A glutamate on a helix of molybdenum cofactor guanylyltransferase from Sphingomonadales marked the site studied here, its charged side chain standing beside a hydrophobic patch of valines. The binder was a 65-residue miniprotein. Every structure and binding outcome described below was predicted by computation rather than measured.

Target sequence: MTIGGSARERYGEAVRPADLMVVILAGGEGRRMGGEKPLRCLGGVRLIDHAVRLARRFSDDVRVSVRDRCQISDLDTPLLIDDVSLAGPLAGLQSALVAAVEARHRSVLAIPCDAPFLPSDLAARLGAASAPAVLAADRARLQPACSWWAVEILHEMTAYLATGRRSLLGFAEAVGYVAVRWSDEHFVNVNTIDELVQAERRPASEVENLNERTGFQRDAPGP

Starting binder: SRLESFDFGTMSFTEVYQSGDPDDRIIAIVAADLMLDPDFLRLSDEEKNRRFKEVARAAIEAARQ

A model of the two together, with the target as the first chain:
């Protein structure tokens, strides 16, 4: 067994975080938004298939959180079936934490299915923070659906749910969290991409103003 | 529920959680919580199963109140 072989094969790149499960939160309210959002295509590829490809860059253990077994067809990534009584993305986190403990992982990274351009250093930066919960953020806001969780926070979930609250942000507040911020627009969802495509059909002056307002700068400080 | 038949050596927490039975979800969560406790992990398999059933039975009862 050669320890140096793995590091050399990656040529000094950061090793993917060990003991990590990635859960793609696909069990949300896609029906209210005109069908099943994970099945919506971007460039001829379903959003869920984009998300799986991205998640596999972070871990070999990728799961997809769904409302029921039939929500997404033609997917060979293992499914986690949510407790539908919880409603919302916390249900996906709970099922992932149970599965992650069973698989002997130390952490869960949650990602949304509707943000195909997440940063390549997402898992590395979130995993380097020392907190029970770590939330991604862009310049504008927290991104709670893009978040890192120590499996030990499962101990806290029953008490949190007893308060009647159901949000990921609320749970992160209850267990204590740190935010990690990117200055680039990495957390662009599919609806925002459609808006940018529409803006490209406008006169150049409007496109310039839009770019100025959205801040497409790449000079964010690293950790 | 699967409380009396649950065995840490042979049964999947994830499958039990996904059965759709509210008691089975409690069982799976209790099992996962106990696996995070170093003192529990040092127990023999027989004692793990005994301790689990005590905790899970209490949790199911508490949820019904």
């Amino acid at each position: 067994m050669t320890i140096g072989g793995s590091a050399r094969e990656r040529y000094g790149e950061a090793v993917r975080p060990a003991d990590l499960m990635v859960v793609i939160l696909a069990g949300g309210e896609g029906r209210r938004m005109g069908g099943e959002k994970p099945l919506r295509c971007l460039g001829g590829v379903r959003l869920i298939d984009h998300a799986v490809r991205l998640a596999r860059r972070f871990s070999d253990d990728v799961r997809v959180s769904v409302r029921d077994r039939c929500q997404i067809s033609d997917l060979d990534t293992p499914l986690l079936i949510d407790d539908v009584s919880l409603a919302g993305p916390l249900a996906g986190l709970q099922s992932a934490l149970v599965a992650a403990v069973e698989a002997r992982h130390r952490s869960v990274l949650a990602i949304p299915c509707d943000a195909p351009f997440l940063p390549s250093d997402l898992a590395a930066r979130l995993g380097a923070a020392s907190a029970p919960a770590v939330l991604a953020a862009d310049r504008a806001r927290l991104q709670p659906a893009c978040s890192w969780w120590a499996v030990e926070i499962l101990h806290e979930m029953t008490a949190y749910l007893a308060t009647g609250r159901r949000s990921l942000l609320g749970f992160a507040e209850a267990v204590g969290y740190v935010a990690v911020r990117w200055s680039d627009e990495h957390f662009v969802n599919v609806n925002t991409i459609d808006e940018l495509v529409q803006a490209e059909r406008r006169p150049a002056s409007e496109v310039e103003n839009l770019n100025e307002r959205t801040g497409f700068q790449r000079d964010a400080p690293g950790p | 529920s699967r409380l009396e038949s649950f065995d840490f050596g042979t049964m999947s927490f994830t499958e039990v959680y996904q059965s759709g039975d509210p008691d089975d979800r409690i069982i799976a969560i209790v099992a996962a919580d106990l696996m995070l406790d170093p003192d529990f992990l040092r127990l023999s398999d027989e004692e793990k199963n005994r301790r689990f059933k005590e905790v899970a039975r209490a949790a199911i009862e508490a949820a019904r109140q």

In the starting model, that glutamate, Glu102, was hydrogen-bonded to binder residues Ser12, Phe13 and Thr14, where a loop entered the first helix. The binder's second helix ran from a salt bridge between Arg25 and target Asp83 to contacts with target Val101, Val151 and His155. Each variant was built on the current lead, initially this design, and compared with it.

The first mutation, p.Phe13Ala, removed a ring that rested against target Glu102. Predicted affinity stayed about the same. Ala13 kept the backbone hydrogen bond to Glu102 without the packing, and binder Asp33 lost its hydrogen bond to target His155. The ring therefore seemed to contribute little.

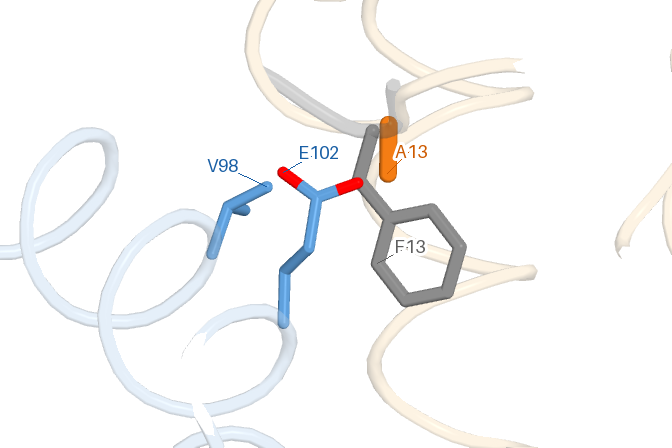
The p.Phe13Ala site, with the old side chain in gray, the new one in orange, and target Val98 and Glu102 in blue. Each close-up shows one of several predicted models, with close polar atoms joined by dashes; some don't hold up in repeat predictions, and the text doesn't count them.

The opposite change, p.Phe13Trp, enlarged the ring beside target Glu102 and tended to leave modelled binding alone. Trp13 retained the existing contacts and also reached target Val101, but the extra surface apparently added little.

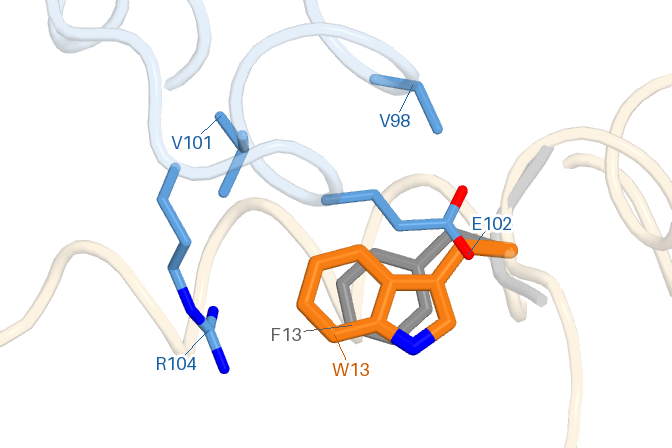
The p.Phe13Trp site with target Val98, Val101, Glu102 and Arg104.

In p.Tyr17Leu + p.Ala28Asp, the original tyrosine hydrogen-bonded to target Gln94 and lay across Gln94, Ser95 and Val98, while the alanine only grazed Val98. Compared with the current lead, this variant showed a large loss of predicted affinity. It could not be placed reliably on the target. Leucine lacks tyrosine's reach and hydroxyl, and aspartate would bring charge near a hydrophobic surface, so either mutation might have been responsible.

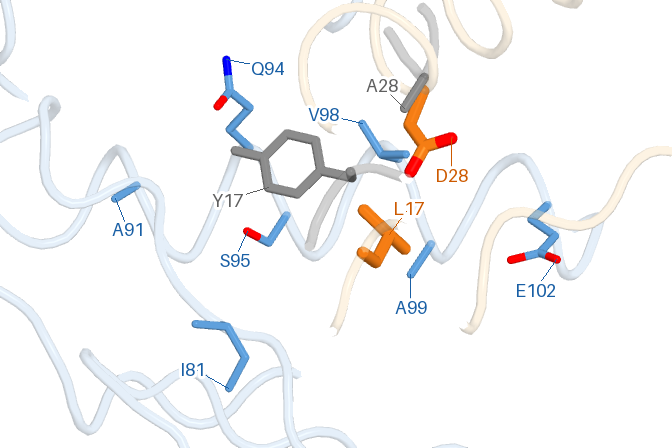
The p.Tyr17Leu + p.Ala28Asp sites with target Ile81, Ala91, Gln94, Ser95, Val98, Ala99 and Glu102.

The mutation p.Ala32Val enlarged a second-helix residue that sat against target Val101. Predicted affinity went down, although Val32 touched target Val98 and Leu154 as well as Val101. A branched side chain may have crowded this close approach, and valine is also less favorable in a helix than alanine.

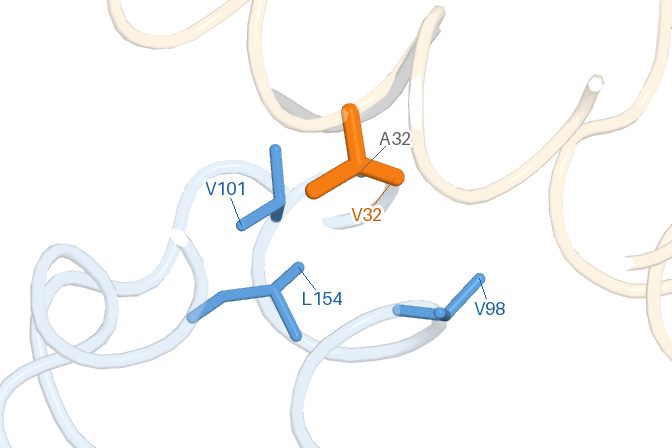
The p.Ala32Val site with target Val98, Val101 and Leu154.

Next came p.Asp33Gln, at a residue that leaned on target His155 and hydrogen-bonded to it. This mutation improved modelled binding, and the variant became the current lead. Gln33 lay against target Leu154 and hydrogen-bonded to its backbone. The longer, neutral amide probably suited this spot because it can donate a hydrogen bond to a backbone carbonyl, which a charged aspartate cannot.

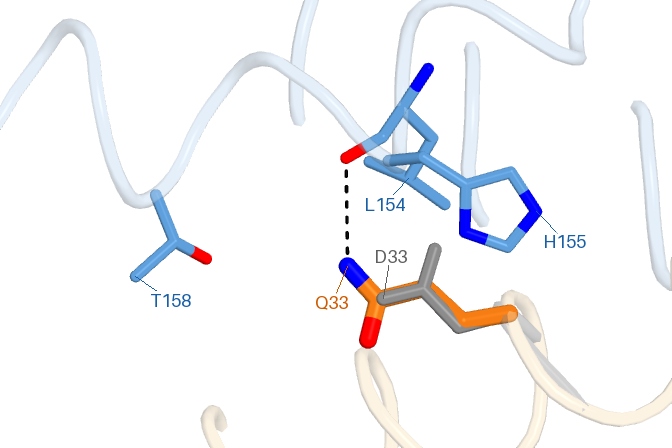
The p.Asp33Gln site with target Leu154, His155 and Thr158.

On this background, p.Phe13Leu exchanged the ring next to target Glu102 for an aliphatic side chain. Relative to the current lead, the binder showed essentially no change in predicted affinity. Leu13 preserved both the packing and the backbone hydrogen bond, again suggesting that aromatic character was unnecessary.

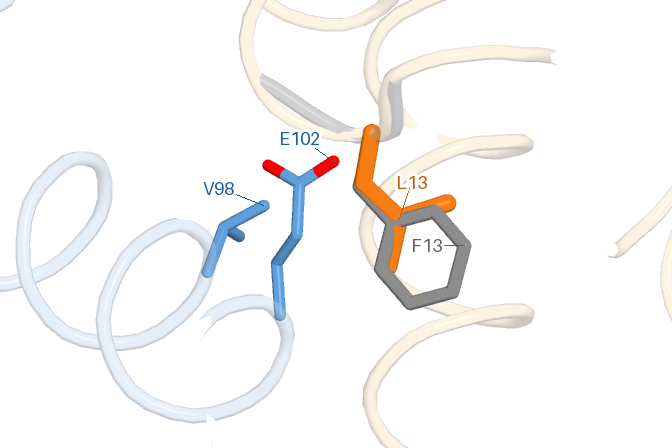
The p.Phe13Leu site with target Val98 and Glu102.

The variant p.Ser12Asp + p.Gln18Asn altered the loop serine that hydrogen-bonded to target Glu102 and a first-helix glutamine that touched target Ile81. Predicted affinity held roughly level, and neither mutation was retained. Asp12 put a negative charge near Glu102, whereas Asn18 kept the Ile81 contact and hydrogen-bonded to the backbone of target Leu79 and Ile81. An unfavorable change and a favorable one may have cancelled.

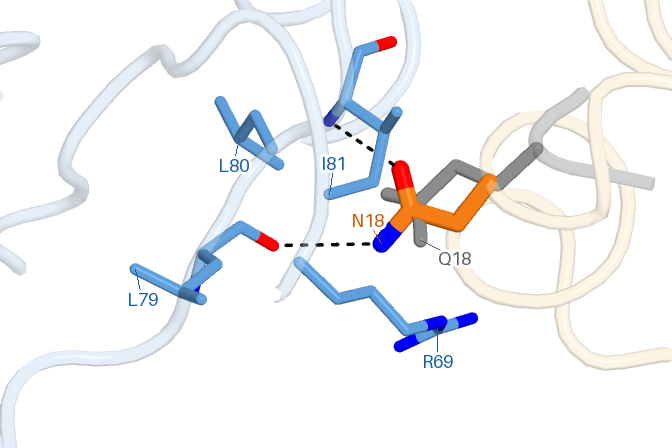
The p.Gln18Asn site with target Arg69, Leu79, Leu80 and Ile81.

The pair p.Ile29Asn + p.Ala32Tyr replaced an isoleucine in contact with target Gln94 and an alanine now nestled against target Val98 and Val101. It sharply worsened modelled binding, and no dependable arrangement of the complex emerged. Tyrosine may have been too large for position 32, in keeping with the valine result, but the loss of a hydrophobic side chain at position 29 could also have mattered.

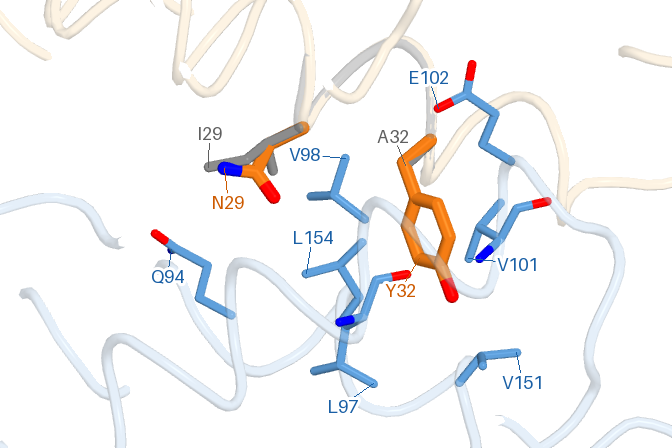
The p.Ile29Asn + p.Ala32Tyr variant laid onto the earlier design's pose, with target Gln94, Leu97, Val98, Val101, Glu102, Val151 and Leu154.

In p.Ile29Val + p.Leu36Ile, the isoleucine beside target Gln94 was shortened, and a leucine touching target Val101, Val151 and His155 was exchanged for its isomer. The variant showed no clear change in predicted affinity, so the current lead stood. Val29 still met Gln94, Ile36 added target Glu152 to the leucine's contacts, and binder Gln33 gained a hydrogen bond to target Thr158. Similar hydrophobic residues seemed acceptable at these positions, at least in combination.

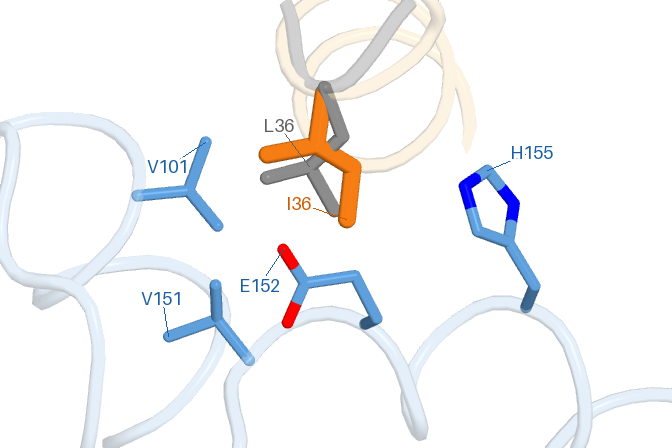
The p.Leu36Ile site with target Val101, Val151, Glu152 and His155.

The mutation p.Ser12Asp was then made alone, removing the hydroxyl that bonded to target Glu102. Predicted affinity fell. Asp12 again lay near the glutamate, and although binder Met35 gained contact with Glu102, trading a hydrogen bond for charge repulsion probably dominated. By inference, Asn18 had offset this cost in the earlier pair.

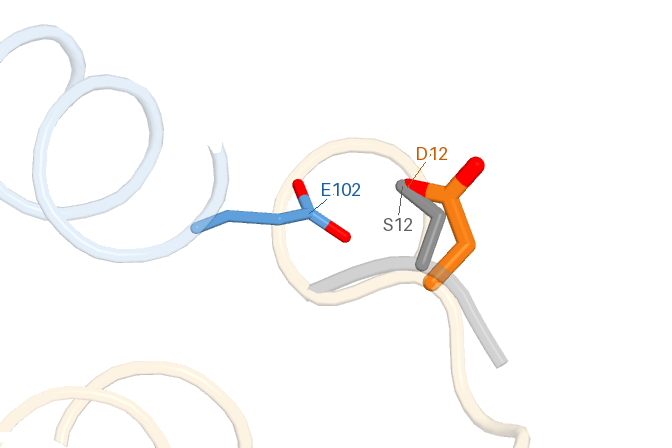
The p.Ser12Asp site with target Glu102.

Another variant, p.Leu36Gln, placed an amide where leucine met target Val101, Val151 and His155. It greatly weakened modelled binding. Gln36 still touched both valines and hydrogen-bonded to the backbone of target Val151 and Glu152, but no longer contacted His155. The new bonds probably did not repay the cost of stripping water from a polar group on this hydrophobic patch.

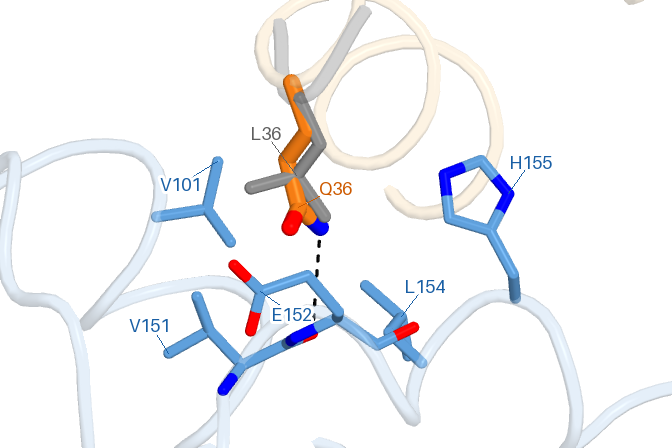
The p.Leu36Gln site with target Val101, Val151, Glu152, Leu154 and His155.

The combination p.Phe13Tyr + p.Gln18Leu changed the residues adjoining target Glu102 and Ile81, respectively. Against the current lead, it showed a large loss of predicted affinity, and its position on the target was too uncertain for contacts to be assigned. The tolerance seen at position 13 pointed toward Leu18, whose side chain cannot hydrogen-bond to the target strand, but an effect of the tyrosine could not be excluded.

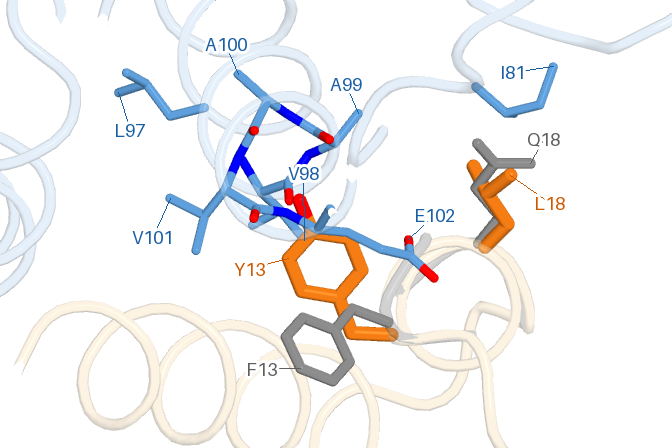
The p.Phe13Tyr + p.Gln18Leu variant laid onto the earlier design's pose, with target Ile81, Leu97, Val98, Ala99, Ala100, Val101 and Glu102.

With p.Met35Phe, a ring replaced a second-helix methionine that only brushed target Val101 and Arg104. Predicted affinity remained about the same. Phe35 made fuller contact with both residues, and the contacts did not explain why this brought no benefit.

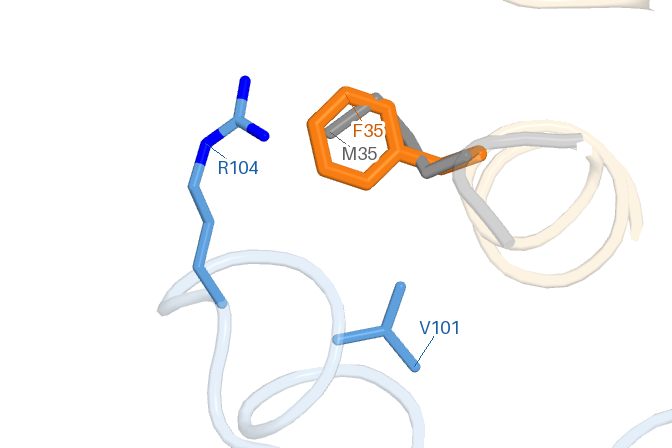
The p.Met35Phe site with target Val101 and Arg104.

The variant p.Ser5Lys + p.Gln18Asn changed a loop serine with no persistent target contact, together with the glutamine beside target Ile81. It strengthened modelled binding and became the current lead. Lys5 likewise found no steady partner, while Asn18 again touched Ile81 and hydrogen-bonded to the backbone of target Leu79 and Ile81. The shorter amide appeared well matched to this strand, consistent with its apparent compensation for Asp12. Neither mutation was tested alone, however, so a contribution from Lys5 remained possible.

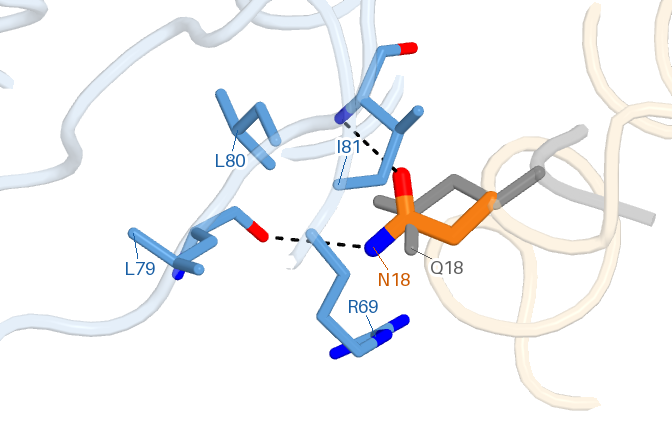
The p.Gln18Asn site with target Arg69, Leu79, Leu80 and Ile81.

The mutation p.Phe13Pro altered the residue whose ring and backbone both engaged target Glu102. In comparison with the current lead, predicted affinity showed little change, and the mutation was not kept. Pro13 touched Glu102 but, lacking an amide hydrogen, lost the backbone bond. Binder Thr14 gained contact with target Ala99, while binder Tyr17 and Met35 lost contact with target Val98 and Arg104, respectively. Proline often fits well at the start of a helix, which may have balanced these losses.

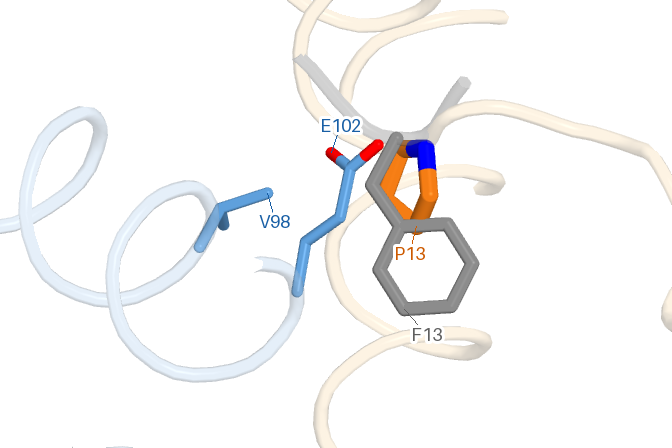
The p.Phe13Pro site with target Val98 and Glu102.

The best design overall thus carried p.Ser5Lys + p.Gln18Asn + p.Asp33Gln. Its predicted binding was far better than that of the starting design, and its interface was modelled with confidence.

Final binder: SRLEKFDFGTMSFTEVYNSGDPDDRIIAIVAAQLMLDPDFLRLSDEEKNRRFKEVARAAIEAARQ

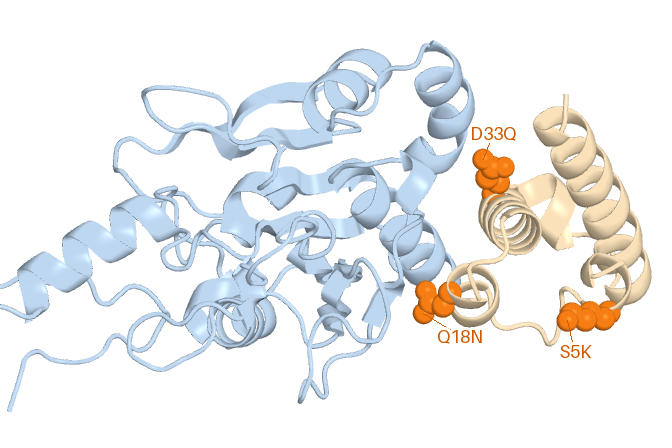
The final complex, with the target in pale blue, the binder in pale orange, and the side chains changed by p.Ser5Lys + p.Gln18Asn + p.Asp33Gln as orange spheres.

Taken together, the predictions favored a binder with a closely fitting hydrophobic center and neutral amides that reached the target backbone on either side. Over target Val98, Val101 and Val151, this meant a small alanine at binder position 32 and leucine or isoleucine at 36, with isoleucine or valine at 29 beside target Gln94. The preferred amides were Gln33, facing target Leu154, and probably Asn18, facing the strand at target Leu79 and Ile81. Target Glu102 was better served by serine than aspartate at binder position 12. Binder Tyr17 appeared worth preserving, although it was never changed alone, and the polar contacts of Thr14 and Arg25 went untested. Position 13 accepted varied side chains, and position 35 accepted phenylalanine. The predictions argued against negative charge beside Glu102, added bulk at position 32 and a polar residue at position 36, even where such changes created new contacts.